# Nanobody variants against a PadR family protein

This site asks a binder to cover nonpolar side chains on a mostly helical surface while accommodating the charged and polar groups around them, many of them lysines. The target is a transcription regulator PadR N-terminal domain-containing protein from Bacteroidota. All structures and binding outcomes here are computed, not measured.

Target sequence: MKNLGNLEETVLLLVMIMDEPYGYAIADEYMAQTGQQISISAIHTVLMRLEKKGLIETKMDGATESRGGRRKKVCIATPSGKAIIQSLKENRMKLWSQVQGL

Starting nanobody: EVQLVESGGGLVQAGGSLRLSCAASGFTYPPPVMDWYRQAPGKQRVVVASILASGDTFYSNSVKGRFTISRDNAKNTVYLQMNSLKPEDTAVYYCAALQFDDSGWLNQYWGQGTQVTVSS

The two are predicted to dock like this:
């Protein structure tokens, strides 16, 4: 149960890492970085949740009409998205600093 | 229950300053992130500034250098100091808070908004 939101965090990090993050590219990068398979629909669901929470913004390029709606919703992390990632990092680093015997 | 109440909006001349406040109540502990959003007429609501419980800040490019977000964790209050105001800054400004629930889901809470109008 503590892995709820883990996918959201990973996808948000990928948006911050990548030059031109959009659905297909994010799915490919997720699999390359983690070794785990993920569907395009799962990525789109996560991106929609991140956008609803104000953690990313999207903009459409004009290719949507010419490529049968294959349309790049390019994602950009907002100030709030950067802030939540920093908060998660700080919490994790605090716990790691208390771990002994590694 | 969680409540966010904004105040400090008003009418101001271009080049002027305003300070917005957002009083937060009903949280068990300070939200990890507090945001200021704004919504200009006919536009979508966008984040302009964010602050962590630790005090670290992030700004949109449109307000960087002119706006300063701060928080007082003892009062559960977040501020937005807005300097060098421009007519483009005219909007309803909303306070928002991000808090994780027991299942690890990120939830967002909103205030009612306060109007800022910058006249030329």
């Amino acid at each position: 149960m503590k892995n709820l939101g883990n996918l959201e965090e990973t996808v948000l990090l990928l948006v911050m890492i990548m030059d031109e993050p959009y659905g297909y590219a994010i799915a490919d990068e997720y699999m390359a970085q983690t070794g785990q398979q993920i569907s395009i629909s799962a990525i789109h669901t996560v991106l929609m949740r991140l956008e609803k929470k104000g953690l990313i913004e999207t903009k459409m390029d004009g290719a949507t009409e010419s490529r049968g709606g294959r349309r790049k919703k390019v994602c950009i992390a907002t100030p709030s998205g950067k802030a939540i990632i920093q908060s998660l990092k700080e919490n994790r680093m605090k716990l790691w600093s208390q771990v002994q015997g590694l | 229950e969680v409540q966010l109440v904004e105040s400090g909006g008003g009418l101001v001349q271009a080049g002027g300053s305003l300070r917005l406040s957002c009083a937060a109540s009903g949280f068990t502990y300070p939200p990890p992130v507090m945001d200021w959003y704004r919504q200009a007429p006919g536009k979508q609501r966008v984040v302009v500034a964010s602050i962590l419980a630790s005090g670290d800040t992030f700004y949109s490019n449109s307000v960087k250098g002119r706006f300063t977000i701060s928080r007082d964790n003892a009062k559960n209050t977040v501020y937005l100091q807005m300097n060098s105001l421009k007519p483009e800054d005219t909007a309803v400004y909303y306070c928002a808070a991000l808090q994780f629930d027991d299942s690890g889901w990120l939830n967002q809470y909103w205030g009612q908004g306060t109007q800022v109008t910058v006249s030329s």

Numbering runs sequentially along each chain, without an antibody numbering scheme. In the starting model, the binder's CDR2 lies along target P79 to E90, and its CDR1 meets target S80, A83 and I84. CDR3 reaches target L4, R49, K53, I84 and L88, while the framework contacts target K53 and T78 to S80.

## L98T

Following L98T, the complex shows severely impaired predicted binding. Binder L98, in CDR3, only grazes target K53, L55, S80 and I84, yet the threonine variant cannot be placed reliably. Such light contacts explain little, though leucine may support the loop's shape. L98 stays.

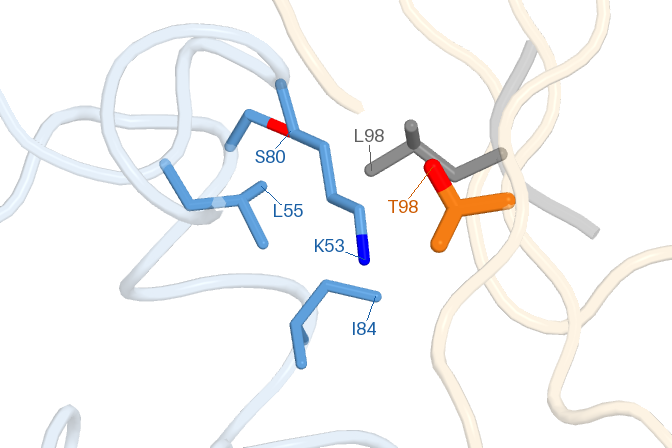
L98T beside target K53, L55, S80 and I84, with the old side chain gray, the new one orange and target residues blue. The close-ups each come from a single predicted structure, whose polar contacts are dashed; the text goes by what most predictions agree on, which may be fewer bonds.

## V33L and F58Y

Together, V33L and F58Y sharply reduce predicted target engagement. Binder V33 in CDR1 rests against target A83 and I84, while binder F58 in CDR2 covers target P79, K82, A83 and Q86. The variant has no dependable pose. Both replacements add bulk to packed positions, so either could cause crowding, and neither is kept.

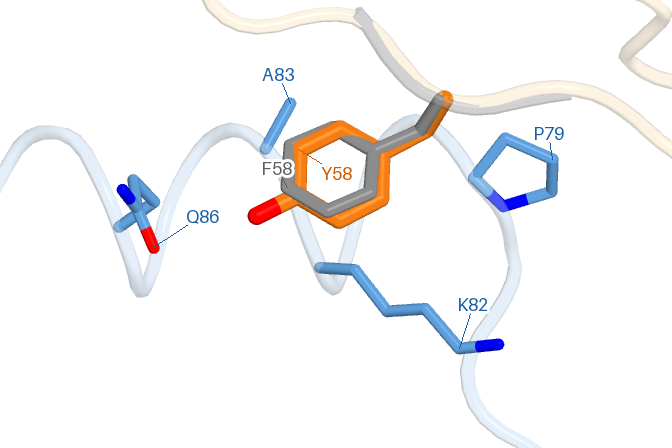
F58Y with target P79, K82, A83 and Q86, the variant overlaid on the earlier pose.

## L98Y

The complex bearing L98Y is predicted to be looser than with the best design so far, still the starting sequence. Leucine's glancing contacts with target K53, L55, S80 and I84 give way to an uncertain placement. Since both threonine and tyrosine do worse, the position may need a medium-sized aliphatic side chain. L98 is retained.

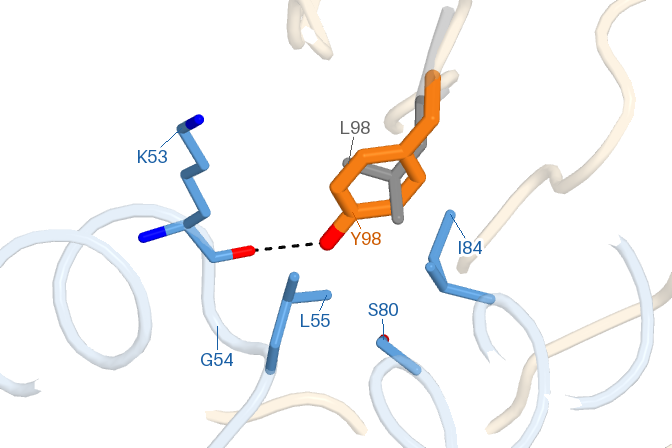
L98Y among target K53, G54, L55, S80 and I84.

## D56T

D56T is predicted to be a wash. Binder D56, in CDR2, hydrogen-bonds to target Q86 but sits near the like charge of target E90. Threonine only brushes both, while binder L98 settles against target I84. Relief of repulsion may offset the lost hydrogen bond. The replacement is not adopted.

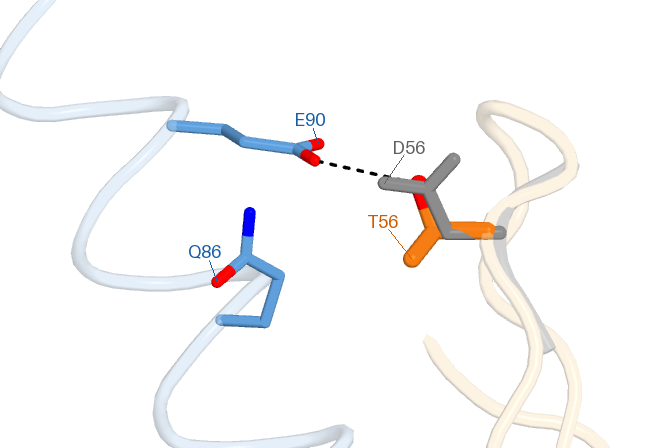
D56T beside target Q86 and E90.

## T57P

The T57P variant shows essentially unchanged predicted binding. Neither residue at this CDR2 position holds a lasting contact with the target. The hydrogen bond from binder S54 to target E90 disappears, perhaps because proline adjusts the loop, with little apparent cost. The starting design remains the best so far.

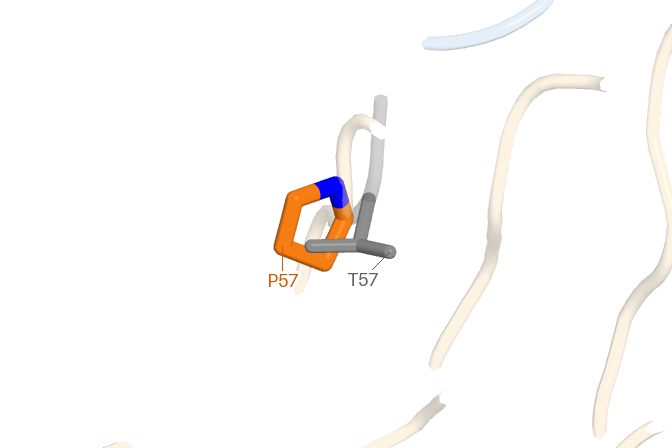
T57P, with no target residue near enough to draw.

## S50D and L106I

Following S50D and L106I, modelled binding is greatly impaired, and no reliable pose emerges. Binder S50 in CDR2 originally touches target P79 and hydrogen-bonds to the target S80 backbone. Binder L106 in CDR3 packs against target I84 and bonds through its backbone to target K53. A buried charge at 50 or altered branching at 106 could be responsible. Both replacements are dropped.

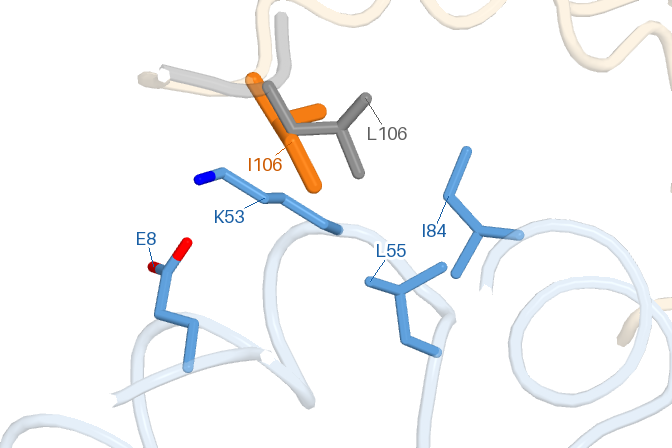
L106I with target E8, K53, L55 and I84, the variant overlaid on the earlier pose.

## L52T

L52T greatly improves predicted target engagement. Leucine at this CDR2 position lies against target A83, Q86 and S87; threonine keeps A83 and Q86 but releases S87. A shorter, partly polar side chain plausibly fits better where the target helix presents glutamine and serine, although no new hydrogen bond appears. This variant becomes the best design so far.

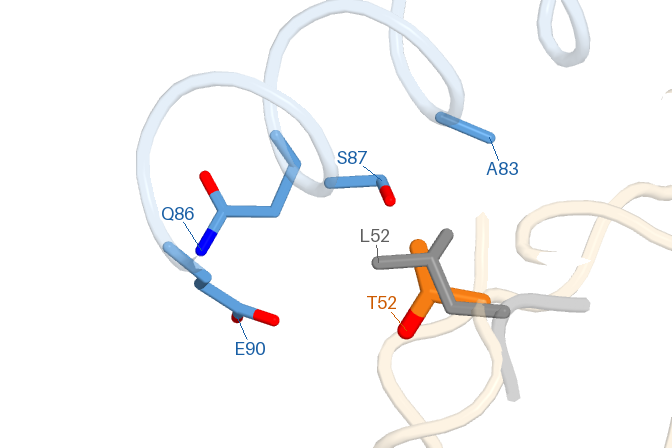
L52T beside target A83, Q86, S87 and E90.

## F58H and G104D

The complex bearing F58H and G104D is predicted to be looser than with the best design so far, and the binder adopts a different pose. Histidine at 58 abandons target P79, K82, A83 and Q86 to lie against target I40 and hydrogen-bond to target S41. In CDR3, binder G104 only skims target N3, whereas aspartate forms a salt bridge with target R49. These new bonds belong to another arrangement and apparently fail to repay what is lost. Either replacement could drive the move, and neither is kept.

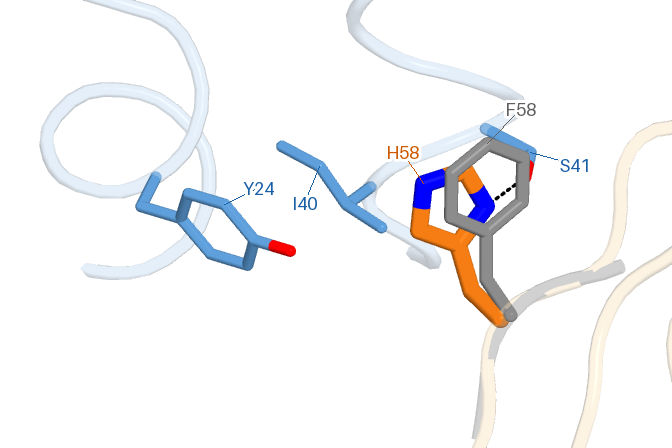
F58H with target Y24, I40 and S41, the old binder overlaid on the new pose.

## P32H and T52V

The pairing of P32H and T52V is a predicted setback. Binder P32 in CDR1 skims target S87, and histidine skims both S87 and N91. Valine at 52 retains target A83 and Q86 and restores packing against S87. Leucine shares that contact, hinting that a nonpolar group there is unfavorable: valine has nearly the shape of threonine, with a methyl in place of the hydroxyl. The histidine may equally be responsible, however. P32 and T52 stay.

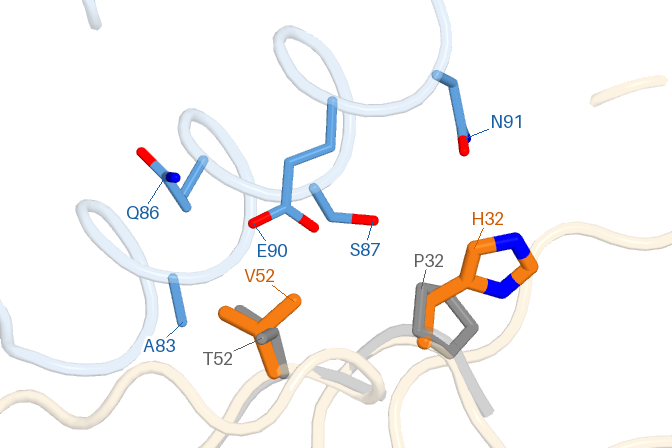
T52V and P32H near target A83, Q86, S87, E90 and N91.

## L106H

The L106H variant shows much poorer predicted binding. In the best design so far, this CDR3 leucine nestles against target L4 and I84, linking two nonpolar side chains that lie far apart in the target's sequence. With histidine, the binder cannot be positioned with confidence. A flat, polar ring is probably a poor substitute for leucine on this greasy patch. L106 is retained.

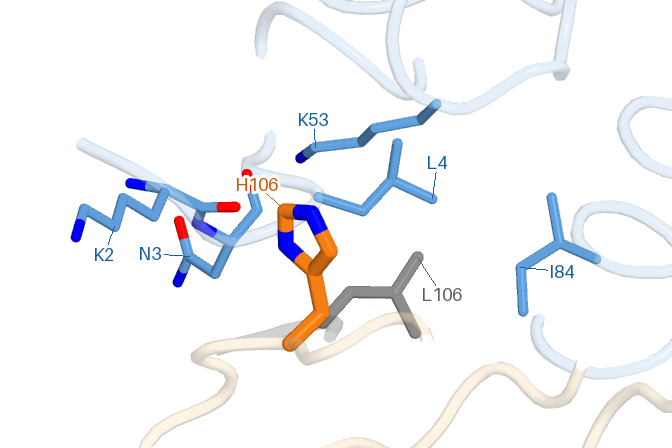
L106H with target K2, N3, L4, K53 and I84, the variant overlaid on the earlier pose.

## F58Q

Following F58Q, the complex shows heavily impaired modelled binding. The CDR2 phenylalanine spreads across target P79, K82, A83 and Q86; glutamine still reaches the first three but loses Q86. Because this replacement comes alone, it shows that position 58 matters in its own right. A broad, rigid ring presumably shields this face of the helix from water better than a flexible amide can, even where both touch the same residues. F58 stays.

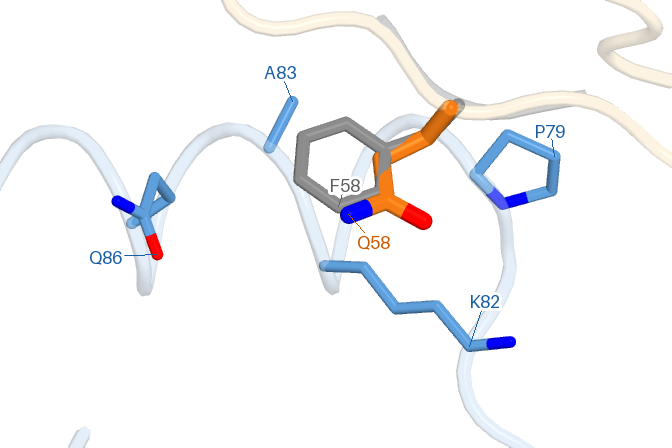
F58Q against target P79, K82, A83 and Q86.

## D56R

With D56R, predicted target engagement is comparable to that of the best design so far. Binder D56 both leans on target Q86 and hydrogen-bonds to it, close to the negative charge of target E90. Arginine keeps the packing, gives up the hydrogen bond and removes the repulsion, but makes no salt bridge with E90. As with threonine, the gain and the loss may roughly cancel. The replacement is not adopted.

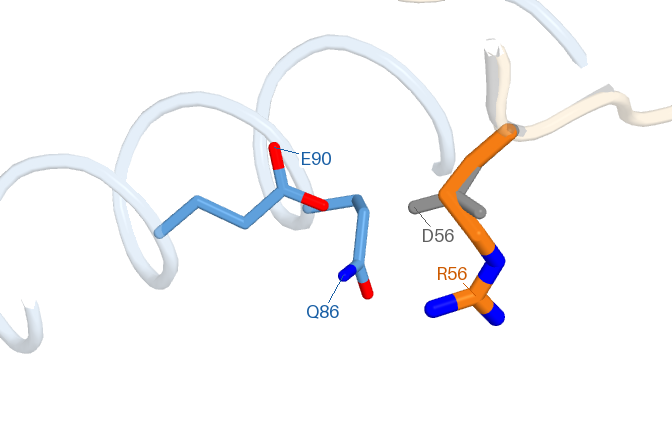
D56R beside target Q86 and E90.

## L106V

The complex bearing L106V is expected to be looser than with the best design so far. Leucine's packing against target L4 and I84 disappears, and valine offers only a backbone hydrogen bond to target K53. Valine is nonpolar too, but one carbon smaller, so reach seems to matter alongside hydrophobicity. The histidine and isoleucine variants also fit a preference for leucine's shape, though the latter carries a second replacement. L106 stays.

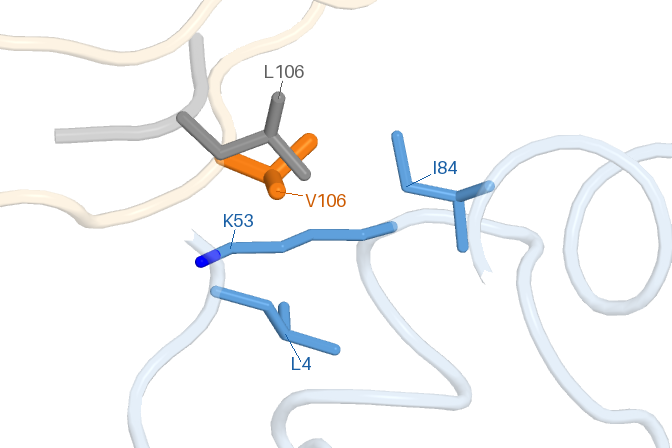
L106V near target L4, K53 and I84.

## V33T

V33T is predicted to be a major setback. Both side chains at this CDR1 position rest on target A83 and I84, so the contacts alone do not explain the drop. The likely cause is chemical: threonine brings a hydroxyl up to two nonpolar side chains that cannot replace its hydrogen bonds to water. Together with the variant containing V33L, this suggests a spot that suits something both compact and hydrophobic. V33 is retained.

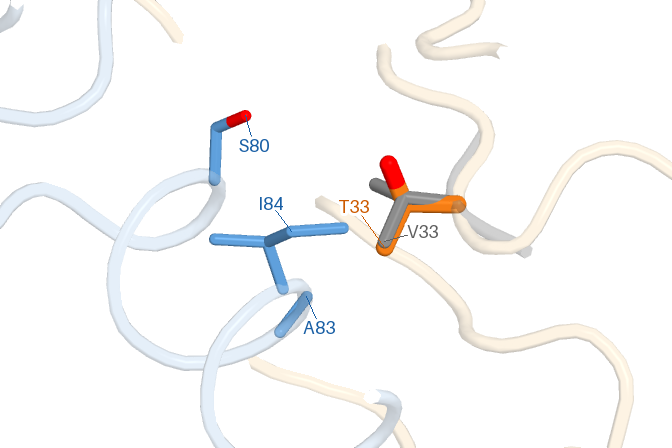
V33T beside target S80, A83 and I84.

## Y29E and D56T

The variant with Y29E and D56T shows better predicted binding. Position 29 in CDR1 makes no persistent target contact as either tyrosine or glutamate. Threonine at 56 remains against target Q86, shedding both the hydrogen bond and the charge near target E90, while binder F100 gains packing with target K2.

D56T alone is neutral in the starting design, so the benefit could come from E29, from the combination, or from T56 behaving differently now that T52 is present. Glutamate might be drawn at long range to this lysine-rich site, but the contacts do not settle the matter. Both replacements are carried forward.

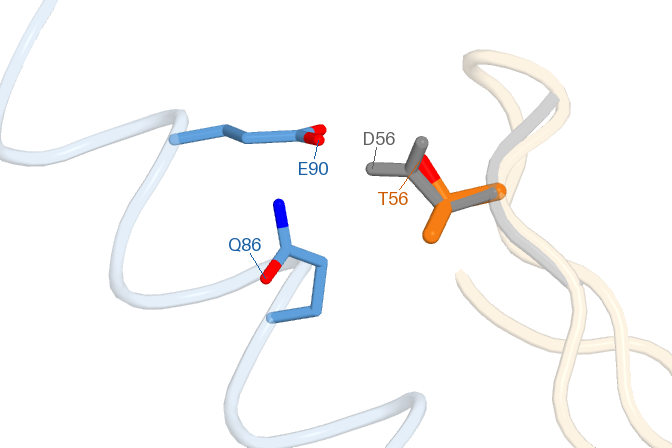
D56T with target Q86 and E90.

## F58V and Y59I

Following F58V and Y59I, the complex shows impaired predicted binding. Valine at 58 holds on to target P79, K82 and A83 but falls short of Q86. Its CDR2 neighbor at 59 only grazes target P79, whether as tyrosine or isoleucine. The lost Q86 contact echoes F58Q and makes removal of the phenyl ring the more plausible cause, although an effect of Y59I cannot be separated. Neither replacement is kept.

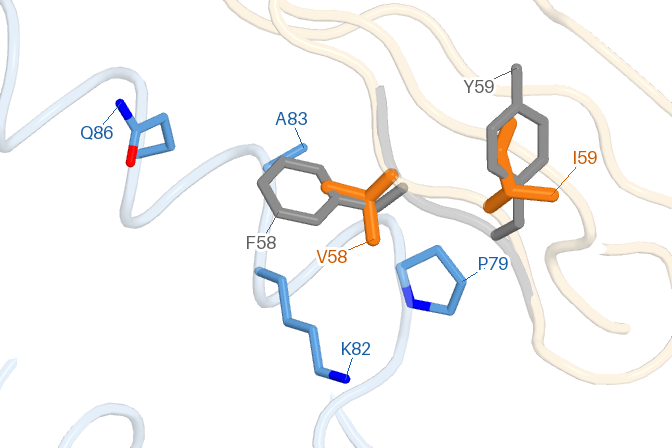
F58V and Y59I near target P79, K82, A83 and Q86.

## S50W

S50W strongly reduces modelled target engagement. The small CDR2 serine fits against target P79 and hydrogen-bonds to the target S80 backbone. Tryptophan instead lies on target A83 and Q86, and the binder shifts. Binder T52 picks up packing with target S87 and E90 and a hydrogen bond to E90. In exchange, binder P32 leaves target I84, and target S80 loses both its hydrogen bond with binder D35 and its packing with binder V47.

The large ring apparently has no room here and pries open the fit around S80, a loss that new contacts farther along the helix do not repair. S50 stays.

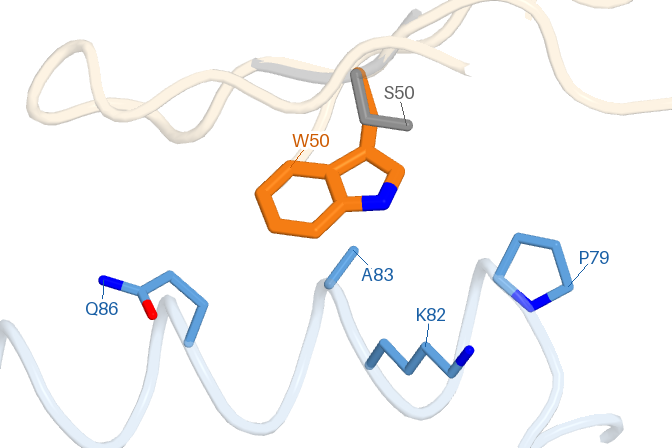
S50W with target P79, K82, A83 and Q86, the old binder overlaid on the new pose.

## W105E

The complex bearing W105E is predicted to be tighter than with the best design so far. Although this CDR3 tryptophan touches target L4 and R49 in the starting model, it has no lasting target contact by this stage. Glutamate forms a salt bridge with target K53. Trading an idle hydrophobic ring for a charge that complements the basic side of the site is a reasonable explanation for the gain. The replacement is kept.

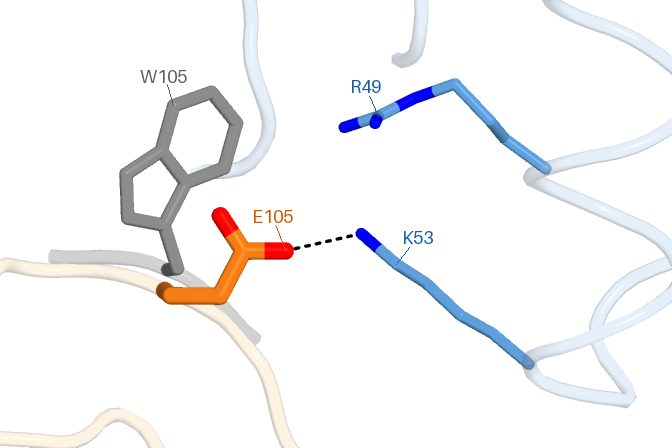
W105E beside target R49 and K53.

## The design with Y29E, L52T, D56T and W105E

The best design overall carries Y29E, L52T, D56T and W105E. It is predicted to bind far better than the starting nanobody, and its interface is modelled with confidence.

Final nanobody: EVQLVESGGGLVQAGGSLRLSCAASGFTEPPPVMDWYRQAPGKQRVVVASITASGTTFYSNSVKGRFTISRDNAKNTVYLQMNSLKPEDTAVYYCAALQFDDSGELNQYWGQGTQVTVSS

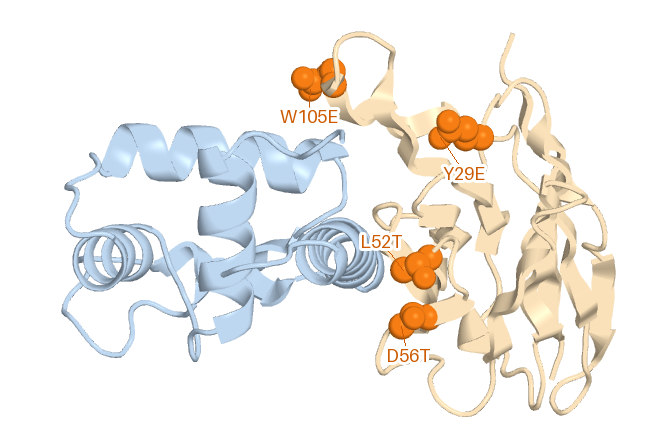
The whole final complex, with the target pale blue, the binder pale orange and the side chains that differ from the start as orange spheres.

## What this target wants from a binder

The predictions favor a closely fitted nonpolar center. Binder V33 covers target A83 and I84, binder P32 adds to the packing on I84, and binder L106 spans target L4 and I84. Binder F58 lays its ring across target P79, K82, A83 and Q86. Leucine is also preferred at binder position 98, despite its light contacts.

Around that center, the models favor small polar side chains. Binder S50 and D35 hydrogen-bond to target S80, with framework V47 packed alongside. Threonine suits binder position 52 against target A83 and Q86, while position 56 tolerates aspartate, threonine or arginine. On the basic side, an acid at binder position 105 pairs with target K53, whose backbone is held by binder Q108, and binder F100 and D101 meet target K2. Binder E29 is supported only in combination with T56.

The predictions argue against polar replacements at binder positions 33, 58, 98 and 106, a shorter side chain at 106, leucine at 52 and bulk at 50. A charge at 50 and extra bulk at 33 or 58 are also suspect, though tested only in pairs. New contacts that come with a displaced pose fare poorly, so the models favor adjusting the rim of the interface while preserving the fit over target P79 to I84.